# Substitutions in an antibody Fv directed at a DUF2442 protein

The target was a DUF2442 domain-containing protein from Cyanobacteriota: MKPERIVSAKAIDDNTLIVKFANLAIKKYNISKLLENPMFAMLSNPGFFRNFKIEPGGYALVWNEDIDISEYELWQNGVSCTDEEIEEYIESIHHSFGGEHDRARII

The starting Fv, numbered sequentially along its heavy (H:) and light (L:) chains, was: VH: EVQLLESGPELVRLGASVKVSCKASGYTSIYDASYWVKQSHGKSLEWIGYILTYIDLISYNQKFKGKATLTVDKSSSTAFMHLNSLTSEDSAVYYCARIILPEDNHSFQAYWGQGTSVTVSS VL: DIVMTQAAPSVPVTPGESVSISCRSSKSLLGYSSRPNLYWFLQRPGQSPQLLIYRVSTRASGVPDRFSGSGSGTAFTLRISKVEAEDVGVYYCMQSGRTPFTFGGGTKLDVK

Modelled complex:
């Protein structure tokens, strides 16, 4: 089973990522088990956890040179989202790209 | 400078208990992980377990469950390992180790104590 | 348990030579991140272990660049270029991808 590349991701609370893959699948990933590995200890800080980028090509979420989560891990151990979670994520993408940022004024 | 100071050598009788301490000085991290490692004479290193202070989790190598008990006193930056019901197989050097400095998030760091020799005699 | 194997228990070397130390794992060490949780430690005579390399190839702070790590999956190598007399000791690989964390049997660098 080959993991799909990451196309977008967002932290939806202090320990959960929602991730969209190139095949259009959307999964959520809870980092609590990952925190049992000391390499990832800094992700227990919510501000640090939210401050990541997607590696060019979509191979990982990267926090710094020592801390990343691979697309393989996110795909393999991510879980299905509810329809409500998917809808919220889609809305957040629109807000992030400015289109929905001015929603109150657009109409 | 981070330094780990373990308690001194122990000569103990069969069936007794021993408590090894590991005091950290220098920088401390809220992301501390306190590791314990056994090195028997003529053998490699064995992981005993760790305490992850940032999530208050204790994990043991199954081999040492029931033999070792790990605790930490965060206020004194001191980790402890208690070994019970000692046998000759428990004679070894025991190391503590600490992971990660919060002030240097660019690299993973590991610091080791000087080792505590435990000798179990009949 | 993941078994870490260092096939050579001892490697003789003359100062100034380069040497490679091998480590193999019984299972792939691919895990949570893009690089395996594979470490190299040096234990000099009479001393505690010290970290040399983490995540396969990243040197710990203060470690000279003559030490380098490489490998993937189940096969890993520590290379020491231009060995110095102070490099004498036993080199251990370790994995921390899965509990219990496990060490290789060690490879003694016998510096003449």
């Amino acid at each position: 089973m080959k993991p799909e590349r990451i196309v977008s991701a967002k932290a939806i609370d202090d320990n959960t990522l929602i991730v969209k893959f190139a095949n259009l699948a959307i999964k959520k990933y809870n980092i609590s088990k990952l925190l049992e590995n000391p390499m990832f200890a800094m992700l227990s800080n919510p501000g640090f956890f939210r401050n990541f980028k997607i590696e060019p090509g979509g191979y990982a979420l990267v926090w710094n040179e020592d801390i990343d989560i691979s697309e393989y891990e996110l795909w393999q151990n991510g879980v299905s989202c509810t329809d409500e979670e998917i809808e919220e994520y889609i809305e957040s993408i629109h807000h992030s790209f400015g289109g929905e940022h001015d929603r109150a004024r657009i109409i | 400078e981070v330094q780990l100071l373990e308690s001194g050598p122990e000569l103990v009788r069969l069936g007794a208990s021993v408590k090894v301490s590991c005091k950290a000085s220098g920088y401390t991290s809220i992301y501390d992980a306190s590791y314990w490692v056994k090195q028997s004479h003529g053998k490699s290193l064995e992981w005993i377990g760790y305490i992850l202070t940032y999530i208050d989790l204790i994990s043991y190598n199954q081999k040492f469950k029931g033999k070792a008990t790990l605790t930490v006193d965060k206020s004194s930056s001191t980790a402890f390992m208690h070994l019970n019901s000692l046998t000759s197989e428990d004679s070894a050097v025991y190391y503590c180790a600490r992971i990660i400095l919060p002030e240097d998030n660019h690299s993973f760091q590991a610091y080791w104590g000087q080792g505590t020799s435990v000798t179990v005699s009949s | 348990d993941i078994v870490m194997t260092q096939a050579a228990p001892s490697v003789p070397v003359t100062p100034g030579e380069s040497v490679s130390i091998s480590c193999r794992s019984s299972k792939s060490l691919l895990g949570y991140s893009s690089r395996p949780n594979l470490y190299w430690f040096l234990q000099r005579p009479g001393q505690s272990p010290q970290l040399l390399i983490y995540r396969v190839s990243t040197r710990a702070s203060g470690v000279p660049d003559r030490f380098s790590g490489s490998g993937s999956g189940t096969a890993f190598t520590l290379r020491i270029s231009k060995v110095e007399a102070e490099d004498v000791g036993v080199y251990y690989c370790m994995q921390s991808g899965r509990t219990p964390f496990t060490f290789g049997g060690g490879t003694k660098l016998d510096v003449k």

All structures and effects were computed, and none was measured experimentally.

## H to G at position H:106 and S to G at H:107

The first variant placed two glycines in CDR-H3, where H:H106 grazed target E65 and H:S107 had no stable contact (target residues carry no prefix). The pair was predicted to be tolerated, without benefit, and was not kept. Only H:G107 brushed the target, at D66, suggesting that neither side chain had contributed much.

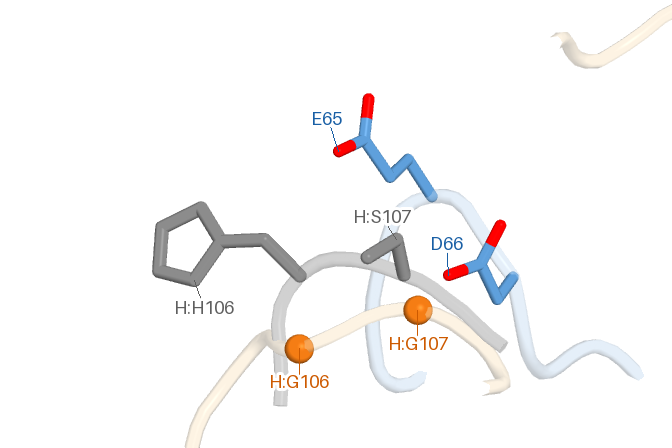
Glycines at H:106 and H:107 near E65 and D66, with old side chains gray, new ones orange and target residues blue. Here and below, any dashes link polar atoms that lie close in one sampled model; the text follows the consensus of the predictions, so the two can differ.

## I to K at position H:30, S to T at L:34 and F to Y at L:101

Of the residues replaced, only L:S34 in CDR-L1 engaged the target, hydrogen bonding to D68. Predicted to be advantageous, this variant became the working design. L:T34 kept those bonds and, with its extra methyl group, packed against D68 and S70. H:K30 grazed N45 and L:Y101 grazed E36 to P38, so any of the three could have helped.

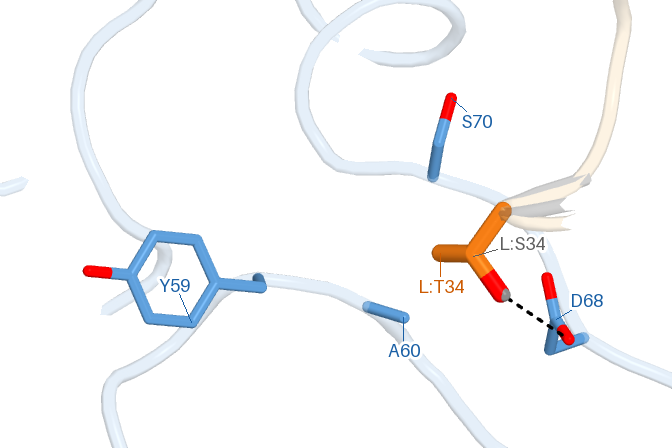
S to T at position L:34, with target D68 and S70.

## L to K at position H:57, L to Y at H:101 and Y to L at L:32

H:L57 lay against E36, H:L101 against M39, A41 and M42, and L:Y32 against L34, F40 and E73. The substitutions were predicted to be advantageous and were carried forward. That packing survived, while H:K57 formed a salt bridge with E36, H:Y101 hydrogen bonded to the M39 backbone, and the L:L32 backbone bonded further to S70. These polar additions plausibly explained the gain.

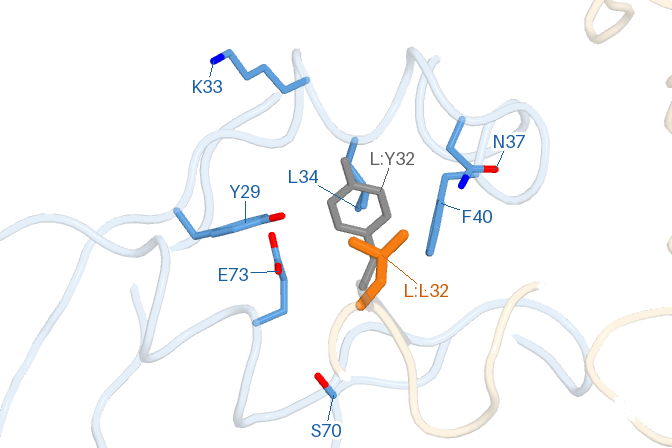
Y to L at position L:32, with target L34, F40 and E73.

## L to W at position H:52, I to V at H:99 and Y to F at L:39

H:L52 in CDR-H2 rested on E36 and P38, H:I99 met P38, and L:Y39 grazed M39. The variant was predicted to be severely damaging and was discarded. H:W52 reached L35, A41 and S44, while H:Y54 lost L35 and A41, suggesting that the bulky indole had displaced its neighbour.

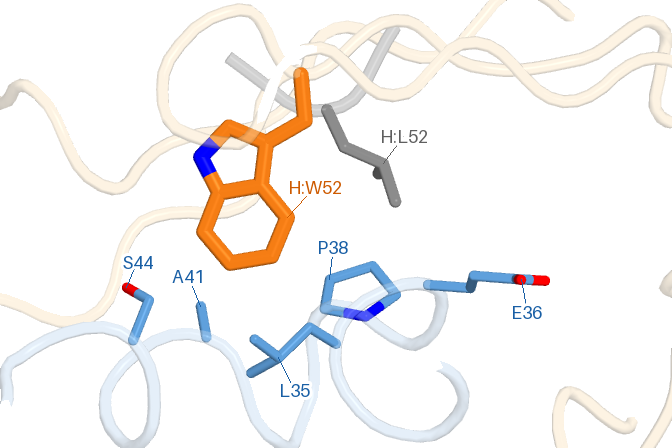
L to W at position H:52, with target L35, P38 and A41.

## Y to V at position H:54, S to N at L:33 and R to K at L:55

H:Y54 covered L35 and A41 and bonded to the L35 backbone, L:S33 touched D68, and L:R55 formed salt bridges with D66 and D68. Replacing them was predicted to be damaging. Although L:N33 bonded to the D68 backbone, the short valine scarcely reached the target and lysine made neither salt bridge. Either loss could have been responsible.

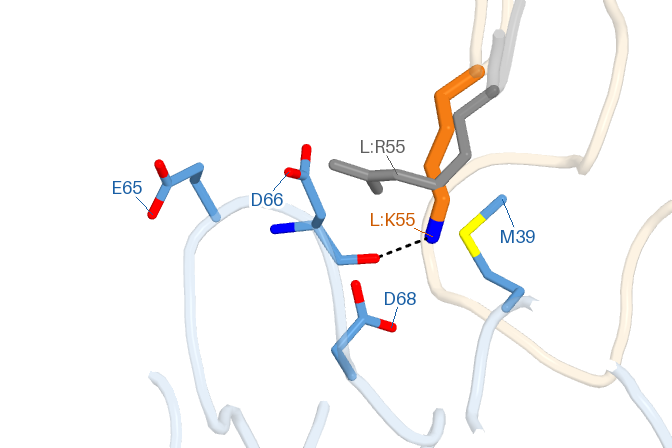
R to K at position L:55, with target D66 and D68.

## I to N at position H:55, L to V at L:32 and S to H at L:33

In the unchanged working design, H:I55 contacted L35 and E36, L:L32 met L34, F40 and E73, and L:S33 touched D68. The predicted effect was severely damaging. The complex could not be modelled reliably, so contacts offered no explanation.

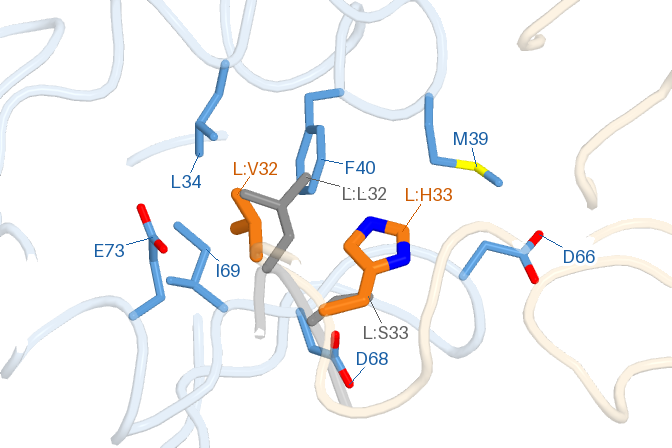
L to V at position L:32 and S to H at L:33, with target L34, F40 and D68.

## Y to L at position H:54, Y to G at H:101 and S to A at L:33

Both tyrosines combined packing with a bond to the target backbone, H:Y54 at L35 and H:Y101 at M39, while L:S33 adjoined D68. This combination was predicted to be highly damaging. Alanine still met D68, but leucine only brushed A41 and S44 and glycine had no lasting contact, pointing to the missing tyrosines.

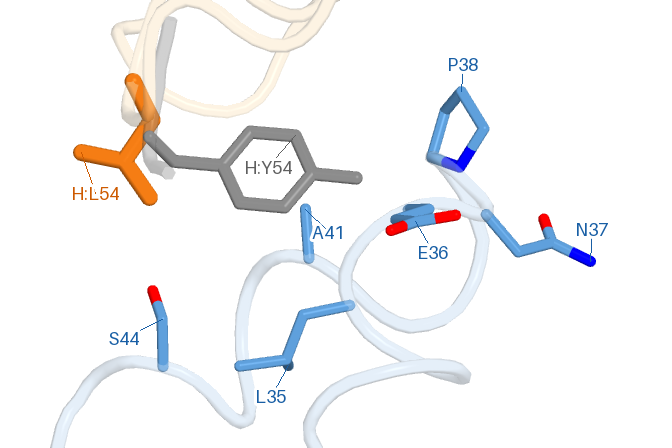
Y to L at position H:54, with target L35, A41 and S44.

## Y to K at position H:50, Y to F at H:101 and T to N at L:34

H:Y50 and H:Y101 bonded to the backbones of E36 and M39, respectively, and L:T34 to D68. Their replacement was predicted to be damaging. Lysine preserved its bond, but phenylalanine, lacking a hydroxyl, lost M39 and shifted towards D66 and I67. The side-chain bond from L:34 to D68 also disappeared, and L:Y54 left D66, losses that new polar contacts apparently did not offset.

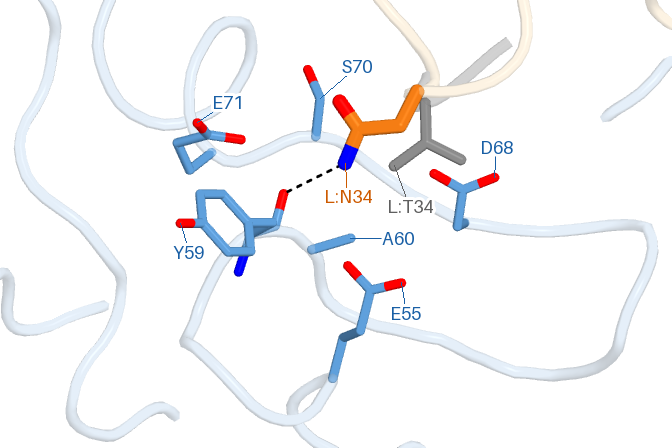
T to N at position L:34, with target Y59, D68 and S70.

## Y to W at position H:31, G to N at L:31 and Y to F at L:54

H:Y31 in CDR-H1 covered A41 and M42 and bonded to N45, the L:G31 backbone bonded to S70, and framework L:Y54 bonded to D66. The prediction was again damaging. Tryptophan switched its bond to S44 and asparagine added packing on Y72, but phenylalanine could not bond to D66, a likely cost.

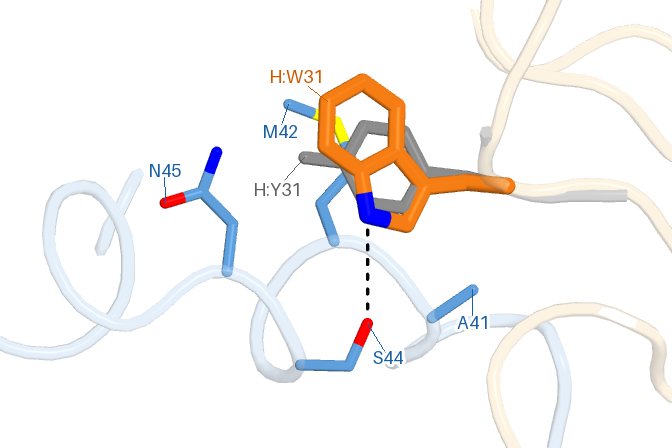
Y to W at position H:31, with target S44 and N45.

## Y to G at position H:54, Y to K at H:101 and Y to M at L:54

These tyrosines packed against and bonded to L35, M39 and D66, respectively. Removing them together was predicted to be severely damaging. No dependable binding arrangement emerged, so their individual roles could not be read from contacts.

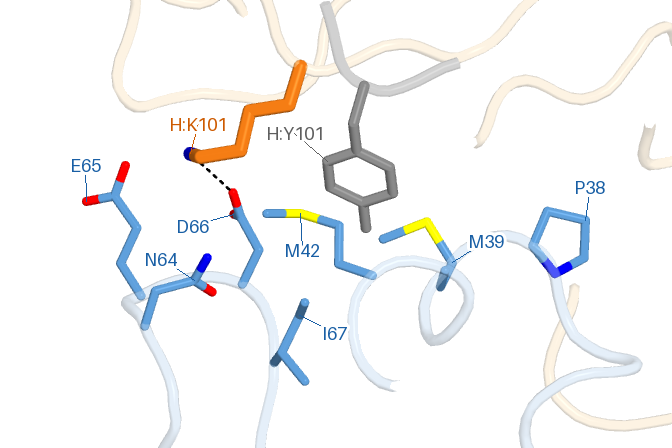
Y to K at position H:101, with target M39, M42 and D66.

## L to F at position H:52 and S to P at H:107

H:L52 sat against E36 and P38, and H:S107 grazed D66. The pair was predicted to be highly damaging. Phenylalanine exchanged E36 for A41, while H:Y31 lost N45 and H:Y101 lost its bond to M39. The larger ring may have shifted the interface, or proline may have distorted CDR-H3.

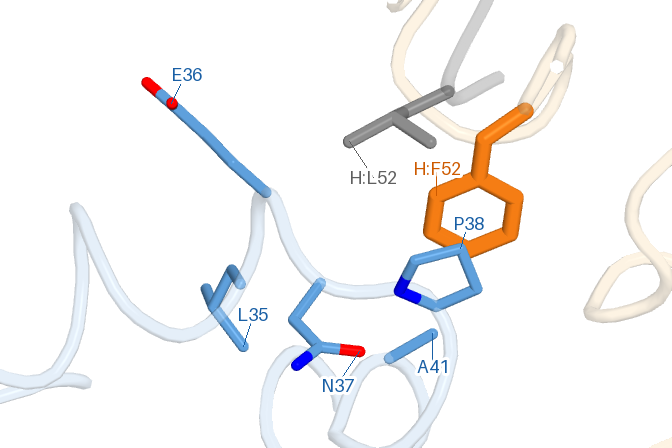
L to F at position H:52, with target E36, P38 and A41.

## I to Y at position H:100 and N to L at L:37

The working design was still the third variant, in which H:I100 had no stable contact and L:N37 only brushed target N37 and M39. These substitutions, predicted to be advantageous, were both retained. Leucine packed against M39 and L:S33 gained a bond to D68, whereas H:Y100 remained unengaged. A nonpolar partner for the methionine was the likeliest benefit.

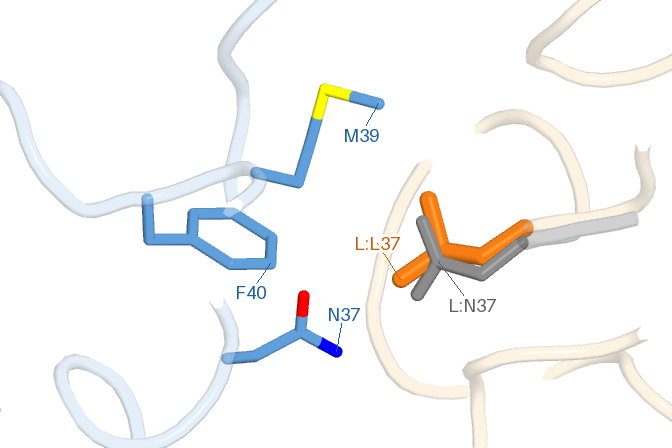
N to L at position L:37, with target N37, M39 and F40.

## K to L at position H:57, L to M at L:32 and S to A at L:96

H:K57 paired with E36, L:L32 met L34, F40 and E73, and L:S96 bonded to N37. The variant was predicted to be tolerated, with essentially no change, and was not adopted. The salt bridge vanished, methionine additionally reached N37, and alanine kept the bond, which used its backbone. The salt bridge thus seemed dispensable or compensated.

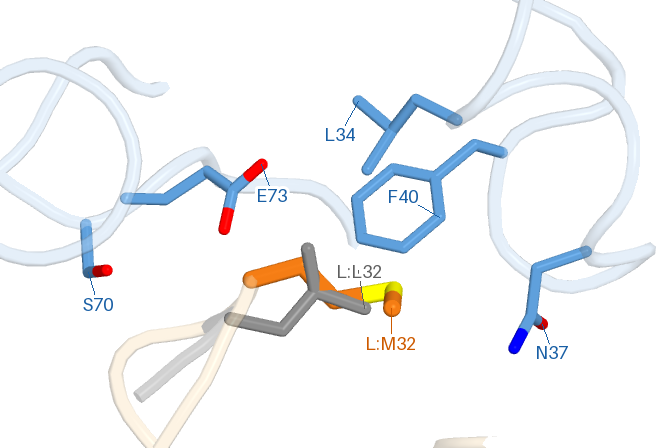
L to M at position L:32, with target L34, N37 and F40.

## F to L at position H:108, L to Y at L:32 and L to S at L:37

H:F108 and L:L37 both pressed against M39, while L:L32 lay against L34, F40 and E73. Changing them was predicted to be damaging. Tyrosine preserved the packing at L:32, but the two smaller residues barely reached M39, and L:Y39 lost it too. Uncovering this methionine was the probable cause.

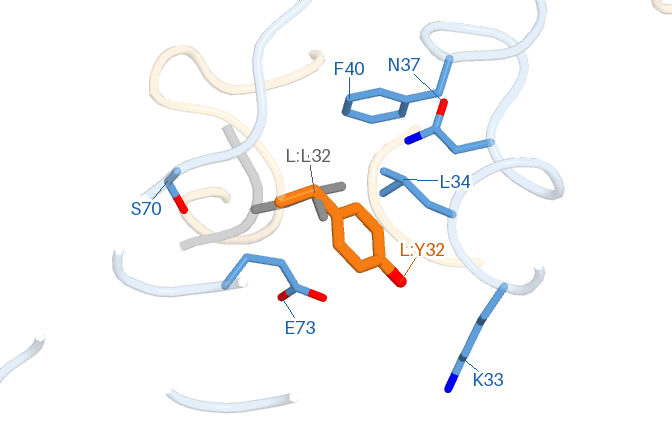
L to Y at position L:32, with target L34, F40 and E73.

## I to V at position H:99, P to D at H:102 and L to F at L:37

H:I99 grazed P38, H:P102 had no persistent contact, and L:L37 met M39. The set was predicted to be advantageous and entered the working design. Phenylalanine spanned target N37, M39 and F40, probably filling the site better. Neither new heavy-chain residue engaged the target, but they may have reshaped CDR-H3, since H:Y101 gained N64 and H:F108 gained D66 and I67.

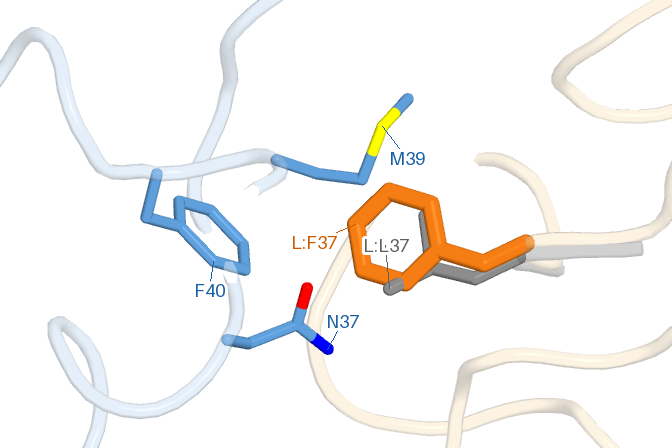
L to F at position L:37, with target N37, M39 and F40.

## Y to M at position H:101, F to D at H:108 and Y to L at L:54

H:Y101 now bonded to N64 and covered M42, D66 and I67, H:F108 met M39, D66 and I67, and L:Y54 bonded to D66. Predicted to be damaging, the variant was dropped. Methionine lost N64, aspartate retained only M39, and leucine disengaged. An added negative charge near D66 may have compounded these losses.

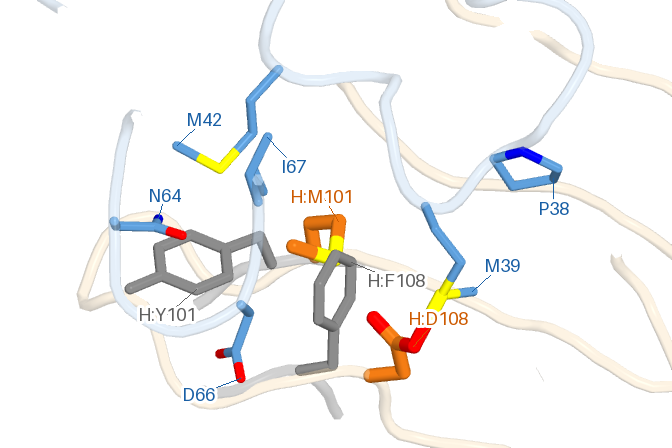
Y to M at position H:101 and F to D at H:108, with target M39, N64 and D66.

## Y to S at position H:31, I to P at H:55 and Y to F at L:101

H:Y31 covered A41, M42 and N45, H:I55 met L35 and E36, and L:Y101 touched P38. The substitutions were predicted to be severely damaging and were rejected. Phenylalanine kept P38, but serine merely grazed A41, proline moved to S44, and H:A33 and H:Y50 lost P38. Reduced aromatic packing and a distorted CDR-H2 were both plausible causes.

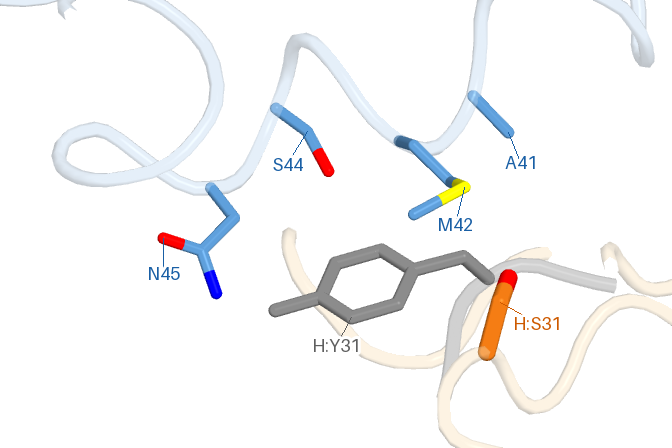
Y to S at position H:31, with target A41, M42 and N45.

## The resulting design

The fifteenth variant was the best overall, predicted to be far better than the starting Fv: VH: EVQLLESGPELVRLGASVKVSCKASGYTSKYDASYWVKQSHGKSLEWIGYILTYIDKISYNQKFKGKATLTVDKSSSTAFMHLNSLTSEDSAVYYCARVYYDEDNHSFQAYWGQGTSVTVSS VL: DIVMTQAAPSVPVTPGESVSISCRSSKSLLGLSTRPFLYWFLQRPGQSPQLLIYRVSTRASGVPDRFSGSGSGTAFTLRISKVEAEDVGVYYCMQSGRTPYTFGGGTKLDVK

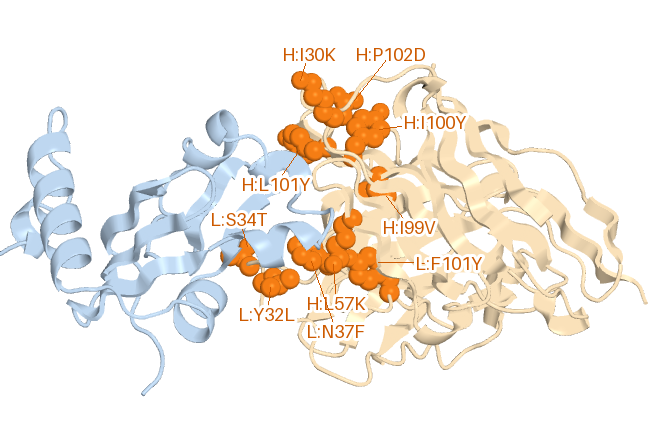
The final complex, with the target pale blue, the binder pale orange and side chains differing from the start as orange spheres.

Because substitutions always came in groups, preferences at single positions remained inferences. The predictions favored large nonpolar side chains around target M39, particularly phenylalanine at L:37 and H:108, with leucine or methionine at L:32 against L34 and F40. They also favored tyrosines that both packed and hydrogen bonded: H:Y31 at N45, H:Y54 at L35, H:Y101 at M39 or N64, and L:Y54 at D66. The acidic D66 and D68 were best served by arginine at L:55 and a small hydroxyl-bearing residue, such as threonine, at L:34.

The predictions argued against replacing those tyrosines, putting an aromatic ring in place of H:L52, exchanging H:I55 for asparagine or proline, and surrounding M39 with smaller or more polar side chains.